The surface this nanobody covers on (3R)-hydroxymyristoyl-ACP dehydratase from Paenibacillus is a patch of β-strands and neighbouring loops, where hydrophobic side chains lie among polar and charged ones.

The target sequence: MHFPSIESLIPHRAPFLFVDRLIHLEKGKKAVGIKHISLSEPYLLEAGGKNVFPGTLVLEALAQVSAIAEGKEAADGSLPLLAGLNGFEFTRPVYAGDTLRLEAEIIRKRRGFAISTGTIWIGESMAAQGEILSKD

The starting nanobody: EVQLLESGGGLVQPGGSLRLSCAASGRTGIPDVMAWFRQAPGKERELVSEIDSDGKAAYADSVKGRFTISRDNSKNTLYLQMNSLKPEDTAVYYCNAKLYSPPGIYDYWGQGTLVTVSS

In silico complex, binder last:
């Protein structure tokens, strides 16, 4: 299945584009993206002999997928803005070599904002889950 | 349904060289990322090097300049050339392949090949 390019769906660009490709897209409902944490990532931090990808950037990657899921649903065609992240706790660090599956599903829309569930997987392990708030 | 078979491990003296191979078989297509991991006794498995389907390689700092990863997509084979080997490189080396195919990410591992660097 072919999806639109990520660059056509959101304005983010390297080095601040954290979605490599989509594997699912239901506009206005759900998107699932992939991000491989490469050894060449510019934001890696060395800690304890391992290369760690910062948790805040993992959440940014998830927010980019949620923006893809929402799309240009505002009446003026603008993309939603990230307004908040709630309840996210990481169960493990994210390292170079990990491949993230980033799931965002819209669960509520109100006038001027949306709430989505965001889930981050590494293999079969849930690395984090929480809520994403966005505003028009 | 992807099988990975490593070969080329063995006993080598410090300063020596080894070349590891990993043959991928099954209904794979071309894996999106292939990688070498290693696990030394008493330590966690660590990423050594990785290479994407376009041939872009990356290396852990501990092996930069000594190890070279490459892949031959026509043979579905991954290689690791290890030069200037040190005792600290002693580990079981694992081949890893990742395929990004809807609806998911498929992650495959070999059984490993032992590299021992000792005088």
């Amino acid at each position: 299945m072919h999806f639109p390019s990520i660059e056509s769906l959101i304005p983010h660009r390297a080095p601040f584009l954290f979605v490599d490709r989509l594997i699912h897209l239901e506009k206005g409902k759900k998107a699932v993206g992939i991000k491989h944490i490469s050894l060449s990532e510019p934001y890696l931090l060395e800690a304890g002999g391992k290369n760690v990808f910062p948790g805040t950037l993992v959440l940014e990657a998830l927010a980019q997928v949620s923006a893809i899921a929402e799309g240009k649903e505002a009446a003026d065609g603008s993309l939603p803005l990230l307004a908040g992240l709630n309840g996210f706790e990481f169960t493990r660090p994210v390292y170079a070599g990990d491949t993230l599956r980033l799931e965002a599903e819209i669960i509520r829309k109100r006038r001027g904002f949306a709430i989505s569930t965001g889930t981050i997987w590494i293999g079969e392990s849930m690395a984090a889950q929480g809520e994403i708030l966005s505003k028009d | 349904e992807v099988q990975l078979l490593e070969s080329g491990g063995g006993l080598v003296q410090p300063g020596g060289s080894l070349r590891l191979s990993c043959a991928a078989s099954g209904r794979t297509g071309i894996p999106d990322v292939m990688a070498w991991f290693r696990q030394a006794p008493g330590k966690e498995r660590e990423l050594v090097s990785e290479i994407d389907s376009d041939g872009k390689a990356a290396y852990a700092d501990s092996v930069k300049g000594r190890f070279t990863i490459s892949r031959d997509n026509s043979k579905n084979t991954l290689y690791l050339q290890m030069n200037s080997l040190k005792p600290e490189d002693t580990a079981v080396y694992y081949c890893n392949a990742k395929l990004y195919s809807p609806p998911g990410i498929y992650d495959y591992w070999g059984q490993g090949t032992l590299v021992t660097v000792s005088s």

Residues are numbered sequentially along each chain, not by an antibody scheme. All structures and outcomes here are computed, so any statement about binding is a prediction rather than a measurement. Each round mutates the parent sequence, meaning the best design so far.

What happens with K98→S and P103→A, both in the binder's CDR3? The pair is predicted to be very damaging. In the parent, K98 lies against the target's H36 and T99, while P103 only grazes I23. The variant has no reliable docked structure. Serine may be too short to stand in for lysine, though losing proline could also loosen the loop.

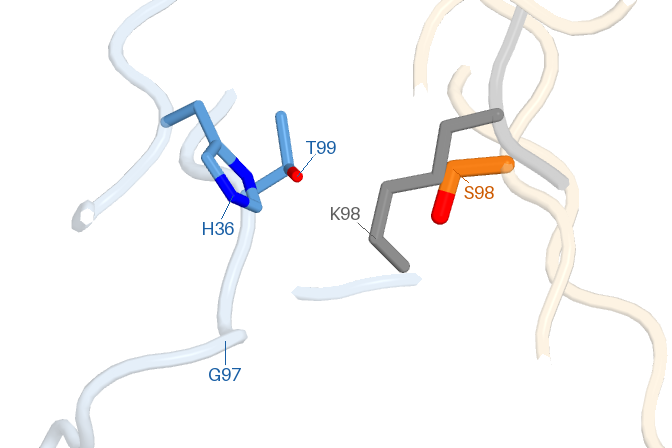
K98→S near the target's H36, G97 and T99, with the old side chain gray, the new one orange and target residues blue. In every panel, a dashed line is a polar contact in that particular model; the text follows the consensus of the predictions, so the two can differ.

How does E50→T in CDR2 fare alongside P102→Y in CDR3? It scores far below the parent sequence. The binder's E50 hydrogen-bonds to the target's H36 and S38 and the backbone of L39, and its P102 rests on the target's I23. The variant cannot be placed with confidence, plausibly because threonine lacks the reach and charge to maintain that network.

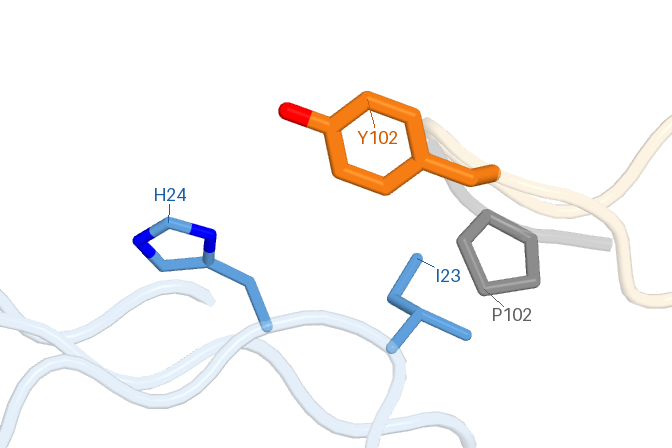
P102→Y near the target's I23 and H24, with the variant overlaid on the parent's pose.

What about P102→E and I105→V in CDR3? Together they are predicted to be advantageous. The binder's E102 trades proline's contact with the target's I23 for a hydrogen bond to H24. The smaller V105 stays on the target's I34 and T99 but gives up its R101. The new polar contact may outweigh the lost packing, although neither mutation is tested alone. Both carry forward.

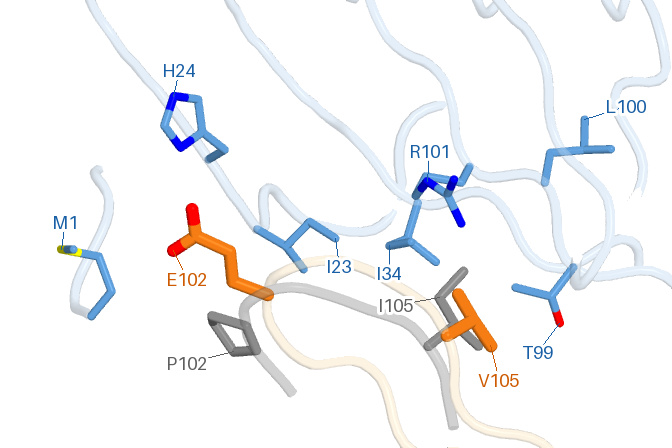
I105→V and P102→E, with target residues including I23, H24, I34, T99 and R101.

How do glutamates do in CDR1 and CDR2, as V33→E and Y59→E? The prediction is that they are very harmful. Binder position 33 still meets the target's H36, and 59 still only brushes L39. Elsewhere, the binder's K98 loses the target's H36 and its V105 loses I34. A charge in valine's place may unsettle the packing nearby.

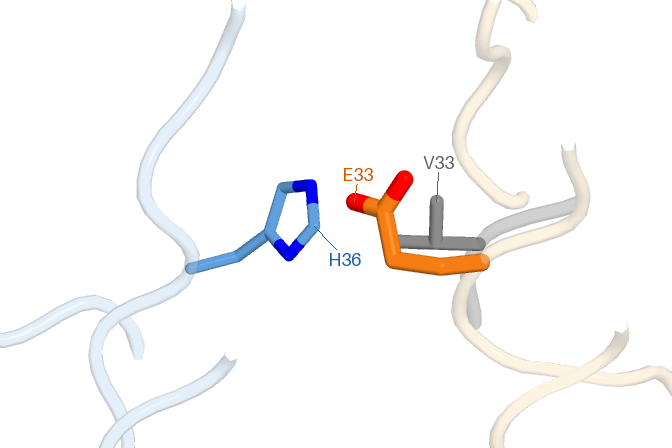
V33→E beside the target's H36.

What comes of shrinking CDR3 side chains with Y100→L and E102→D? This variant scores below the parent sequence. The binder's L100 keeps the target's R21 and I34 but loses T99, and D102 no longer bonds to H24. Shorter reach is a plausible cause, and a new hydrogen bond from the binder's K98 to the backbone of the target's G97 apparently does not compensate.

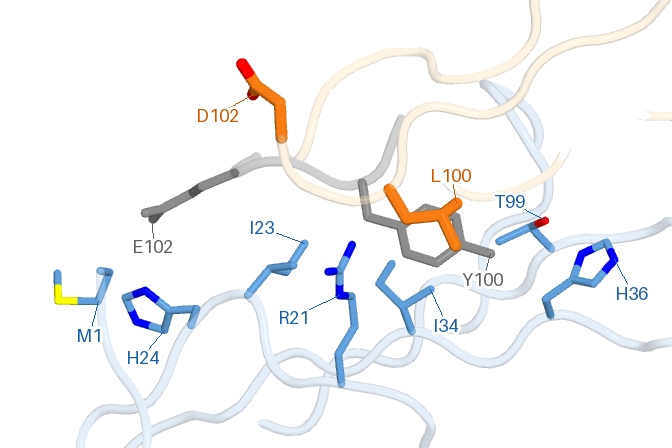
Y100→L and E102→D, with target residues including R21, H24, I34 and T99.

And K98→L with G104→Y, both in CDR3? The combination is predicted to be severely damaging, and no dependable complex emerges. Leucine removes the charged tip of a lysine that lies on the target's H36 and T99. Tyrosine adds bulk where glycine only skims the target's I23 and R101. Either could be responsible.

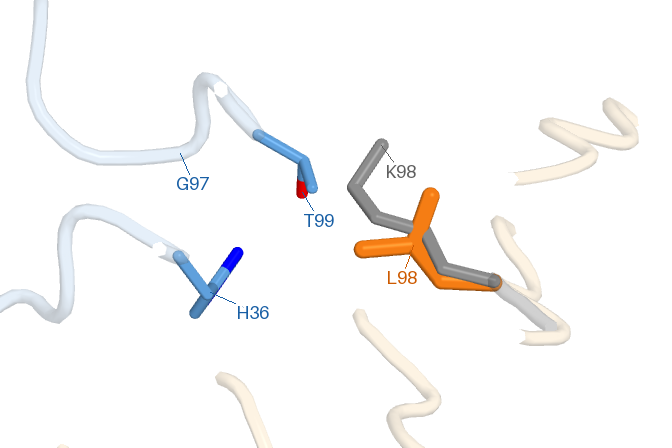
K98→L near the target's H36, G97 and T99.

Where do D32→W in CDR1 and S101→R in CDR3 lead? They score above the parent sequence. Binder position 32 exchanges a salt bridge with the target's R21 for packing against R21 and I34, a plausible fit since a broad aromatic ring suits both arginine and isoleucine. The binder's R101 makes no lasting contact, where serine had grazed the target's I23.

Other binder residues adjust: Y100 leaves the target's R21, I34 and T99 for I23, K98 bonds to the G97 backbone, and Y106 reaches G123. Tryptophan is the likelier contributor, but it is not isolated. Both mutations join the parent.

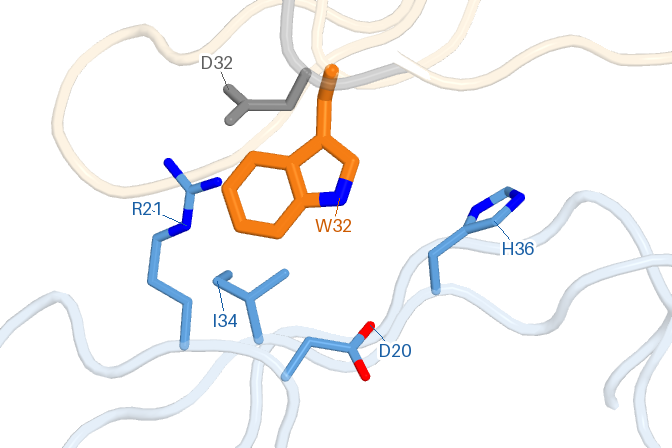
D32→W among the target's D20, R21, I34 and H36.

How does K98→L behave when paired with P103→D? The result falls far below the parent sequence, with no trustworthy pose. The binder's K98 now rests on the target's H36 and donates a hydrogen bond to the G97 backbone, which a leucine side chain cannot do. P103 is only in glancing contact with the target, making lysine the stronger suspect.

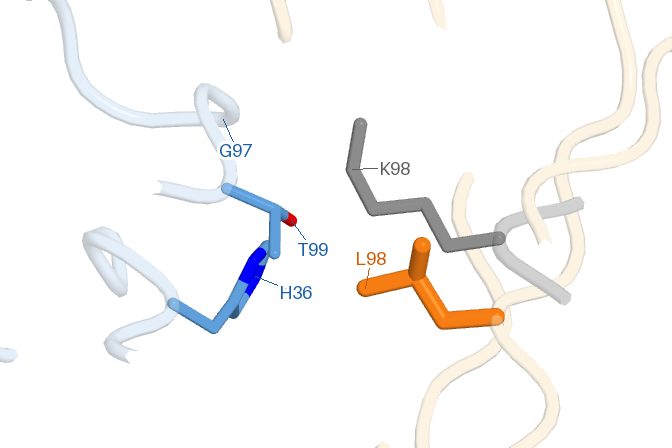
K98→L with the target's H36, G97 and T99.

What is the effect of W32→L in CDR1 and V105→A in CDR3? It is predicted to be harmful. The binder's L32 retains the target's R21 and its A105 retains T99, but both let go of I34. These smaller side chains probably leave that hydrophobic residue poorly covered.

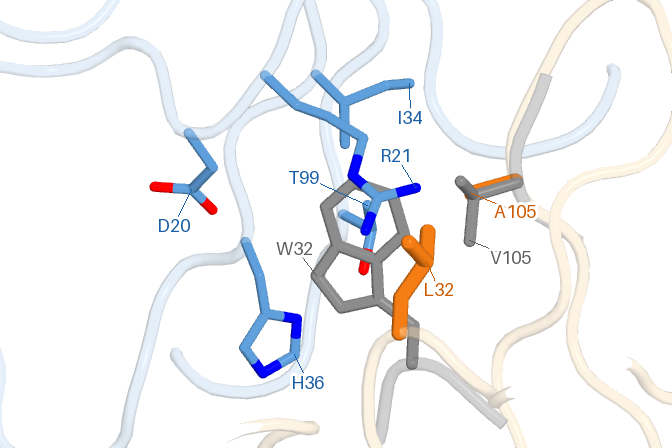
V105→A and W32→L around the target's D20, R21, I34, H36 and T99.

What follows from E50→L in CDR2 with Y106→N in CDR3? The design scores well below its parent and finds no convincing position on the target. Leucine cannot make the glutamate's hydrogen bonds to the target's H36, S38 and L39. Asparagine also replaces a ring that lay on the target's G123 and E124, so the blame may be shared.

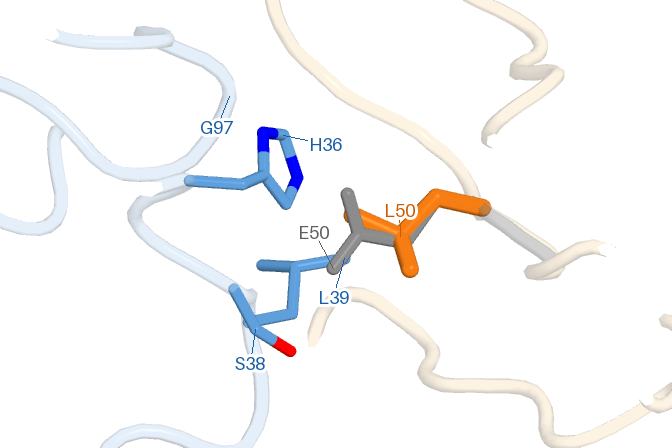
E50→L near the target's H36, S38, L39 and G97, with the variant superimposed on the parent's pose.

How about Y100→M and P103→E in CDR3? These are predicted to be helpful. The binder's M100 settles on the target's R21, where tyrosine had been on I23, and E103 stays at the fringe. The binder's W32 extends onto the target's D20 and H36, while its Y106 releases G123 and E124. Flexible methionine may give the tryptophan room to seat more fully. Both mutations are kept.

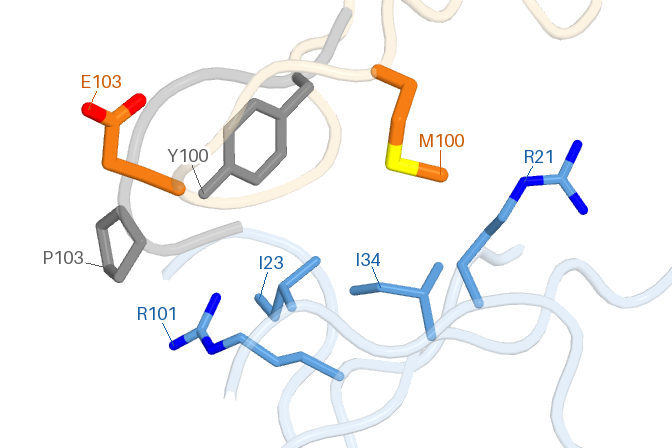
Y100→M and P103→E near the target's R21, I23, I34 and R101.

What if W32→D restores the original CDR1 residue, together with K98→L? The pair is predicted to be highly damaging, leaving no reliable pose. It removes both the ring spanning the target's D20, R21, I34 and H36 and the lysine bonded to the G97 backbone. The starting design docks with aspartate at 32, which again points toward the lysine.

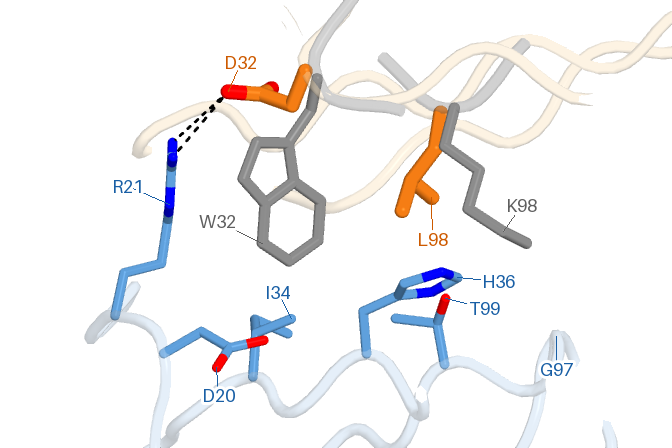
W32→D and K98→L with the target's D20, R21, I34, H36, G97 and T99.

How does CDR2 respond to E50→Y and Y59→L? This design scores far below the parent sequence, and it docks differently. The binder's Y50 lies on the target's P54, away from the glutamate's partners H36, S38 and L39, and its L59 brushes L45 instead of L39. The shift suggests that E50 helps fix the nanobody's position.

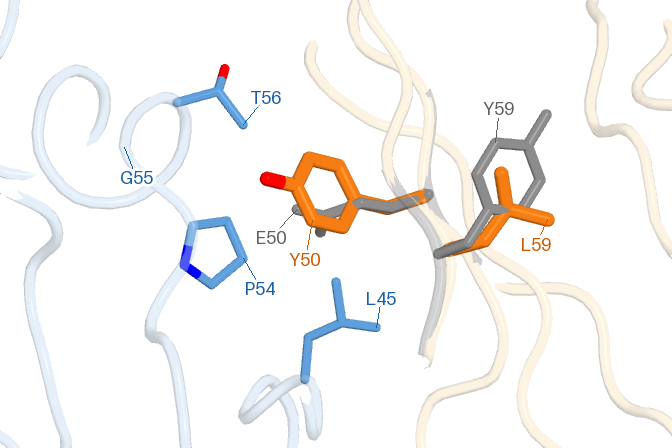
E50→Y and Y59→L near the target's L45, P54, G55 and T56, with the parent overlaid on the variant's pose.

What do M100→Y and E102→P, both original CDR3 residues, do in this setting? They are predicted to be strongly harmful. The binder's Y100 meets the target's R21 just as methionine does. P102 makes no steady contact, but E102 by now only skims the target's M1 and I23. The contacts do not explain so large a drop.

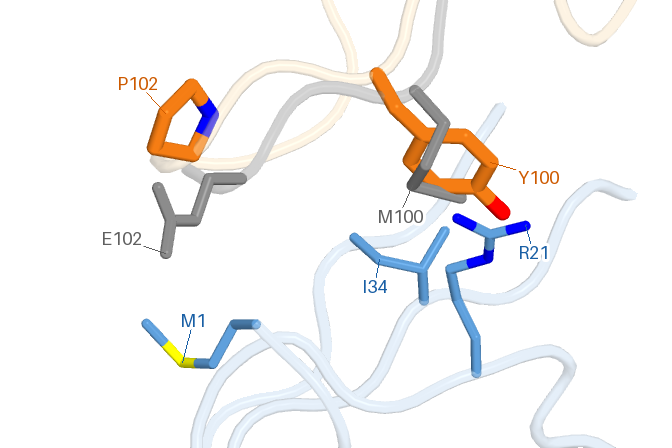
M100→Y and E102→P near the target's M1, R21 and I34.

And A58→T in CDR2 with E102→I in CDR3? The variant lands far below the parent sequence and cannot be docked with confidence. The binder's A58 sits against the target's L39 and S40, where branched threonine may not fit. Isoleucine also strips the charge from a lightly engaged loop position, and the two effects cannot be separated.

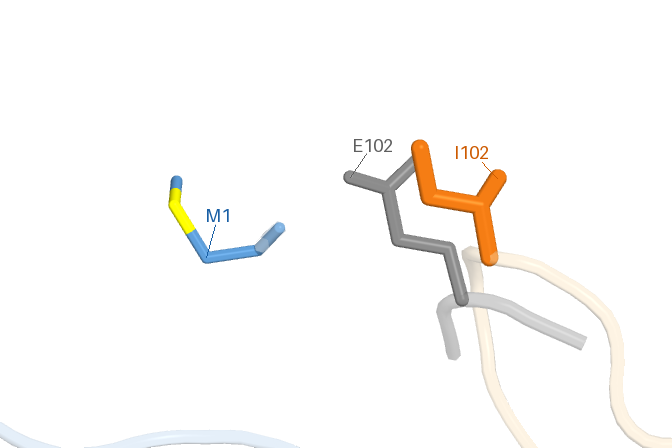
E102→I near the target's M1, with the variant laid over the parent's pose.

The best design overall comes from round 11. It carries D32→W, Y100→M, S101→R, P102→E, P103→E and I105→V, and scores far above the starting nanobody, with a confidently predicted interface.

Its sequence: EVQLLESGGGLVQPGGSLRLSCAASGRTGIPWVMAWFRQAPGKERELVSEIDSDGKAAYADSVKGRFTISRDNSKNTLYLQMNSLKPEDTAVYYCNAKLMREEGVYDYWGQGTLVTVSS

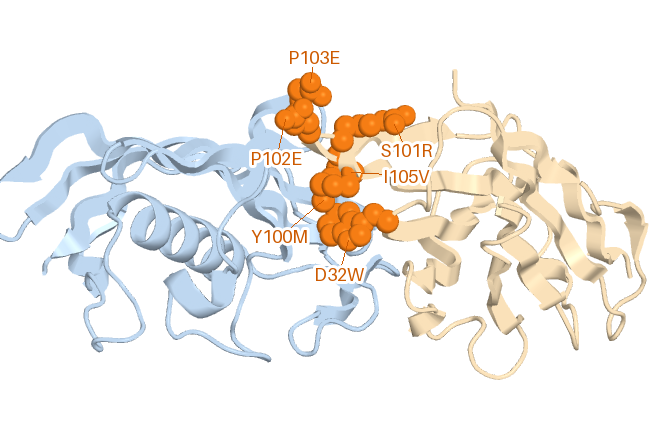
The final complex, with the target pale blue, the binder pale orange and side chains that differ from the start as orange spheres.

So what does this target want? The predictions favor a glutamate at binder position 50, hydrogen-bonding to the target's H36, S38 and L39 backbone, and a lysine at 98, lying on H36 and reaching the G97 backbone. They also favor a large aromatic at 32 across the target's D20, R21, I34 and H36, flexible methionine at 100 on R21, and valine at 105 on I34 and T99. The binder's V33, L47 and A58 add nonpolar packing around the target's H36 and L39, and its framework E44 pairs with the target's K50. Glutamate is preferred at 102, although its final contacts do not show why.

The predictions argue against replacing the binder's E50 or K98, putting a charge at 33, enlarging 58, or trimming 32 and 105 until the target's I34 is uncovered. Because every mutation comes with a partner, each of these preferences remains an inference.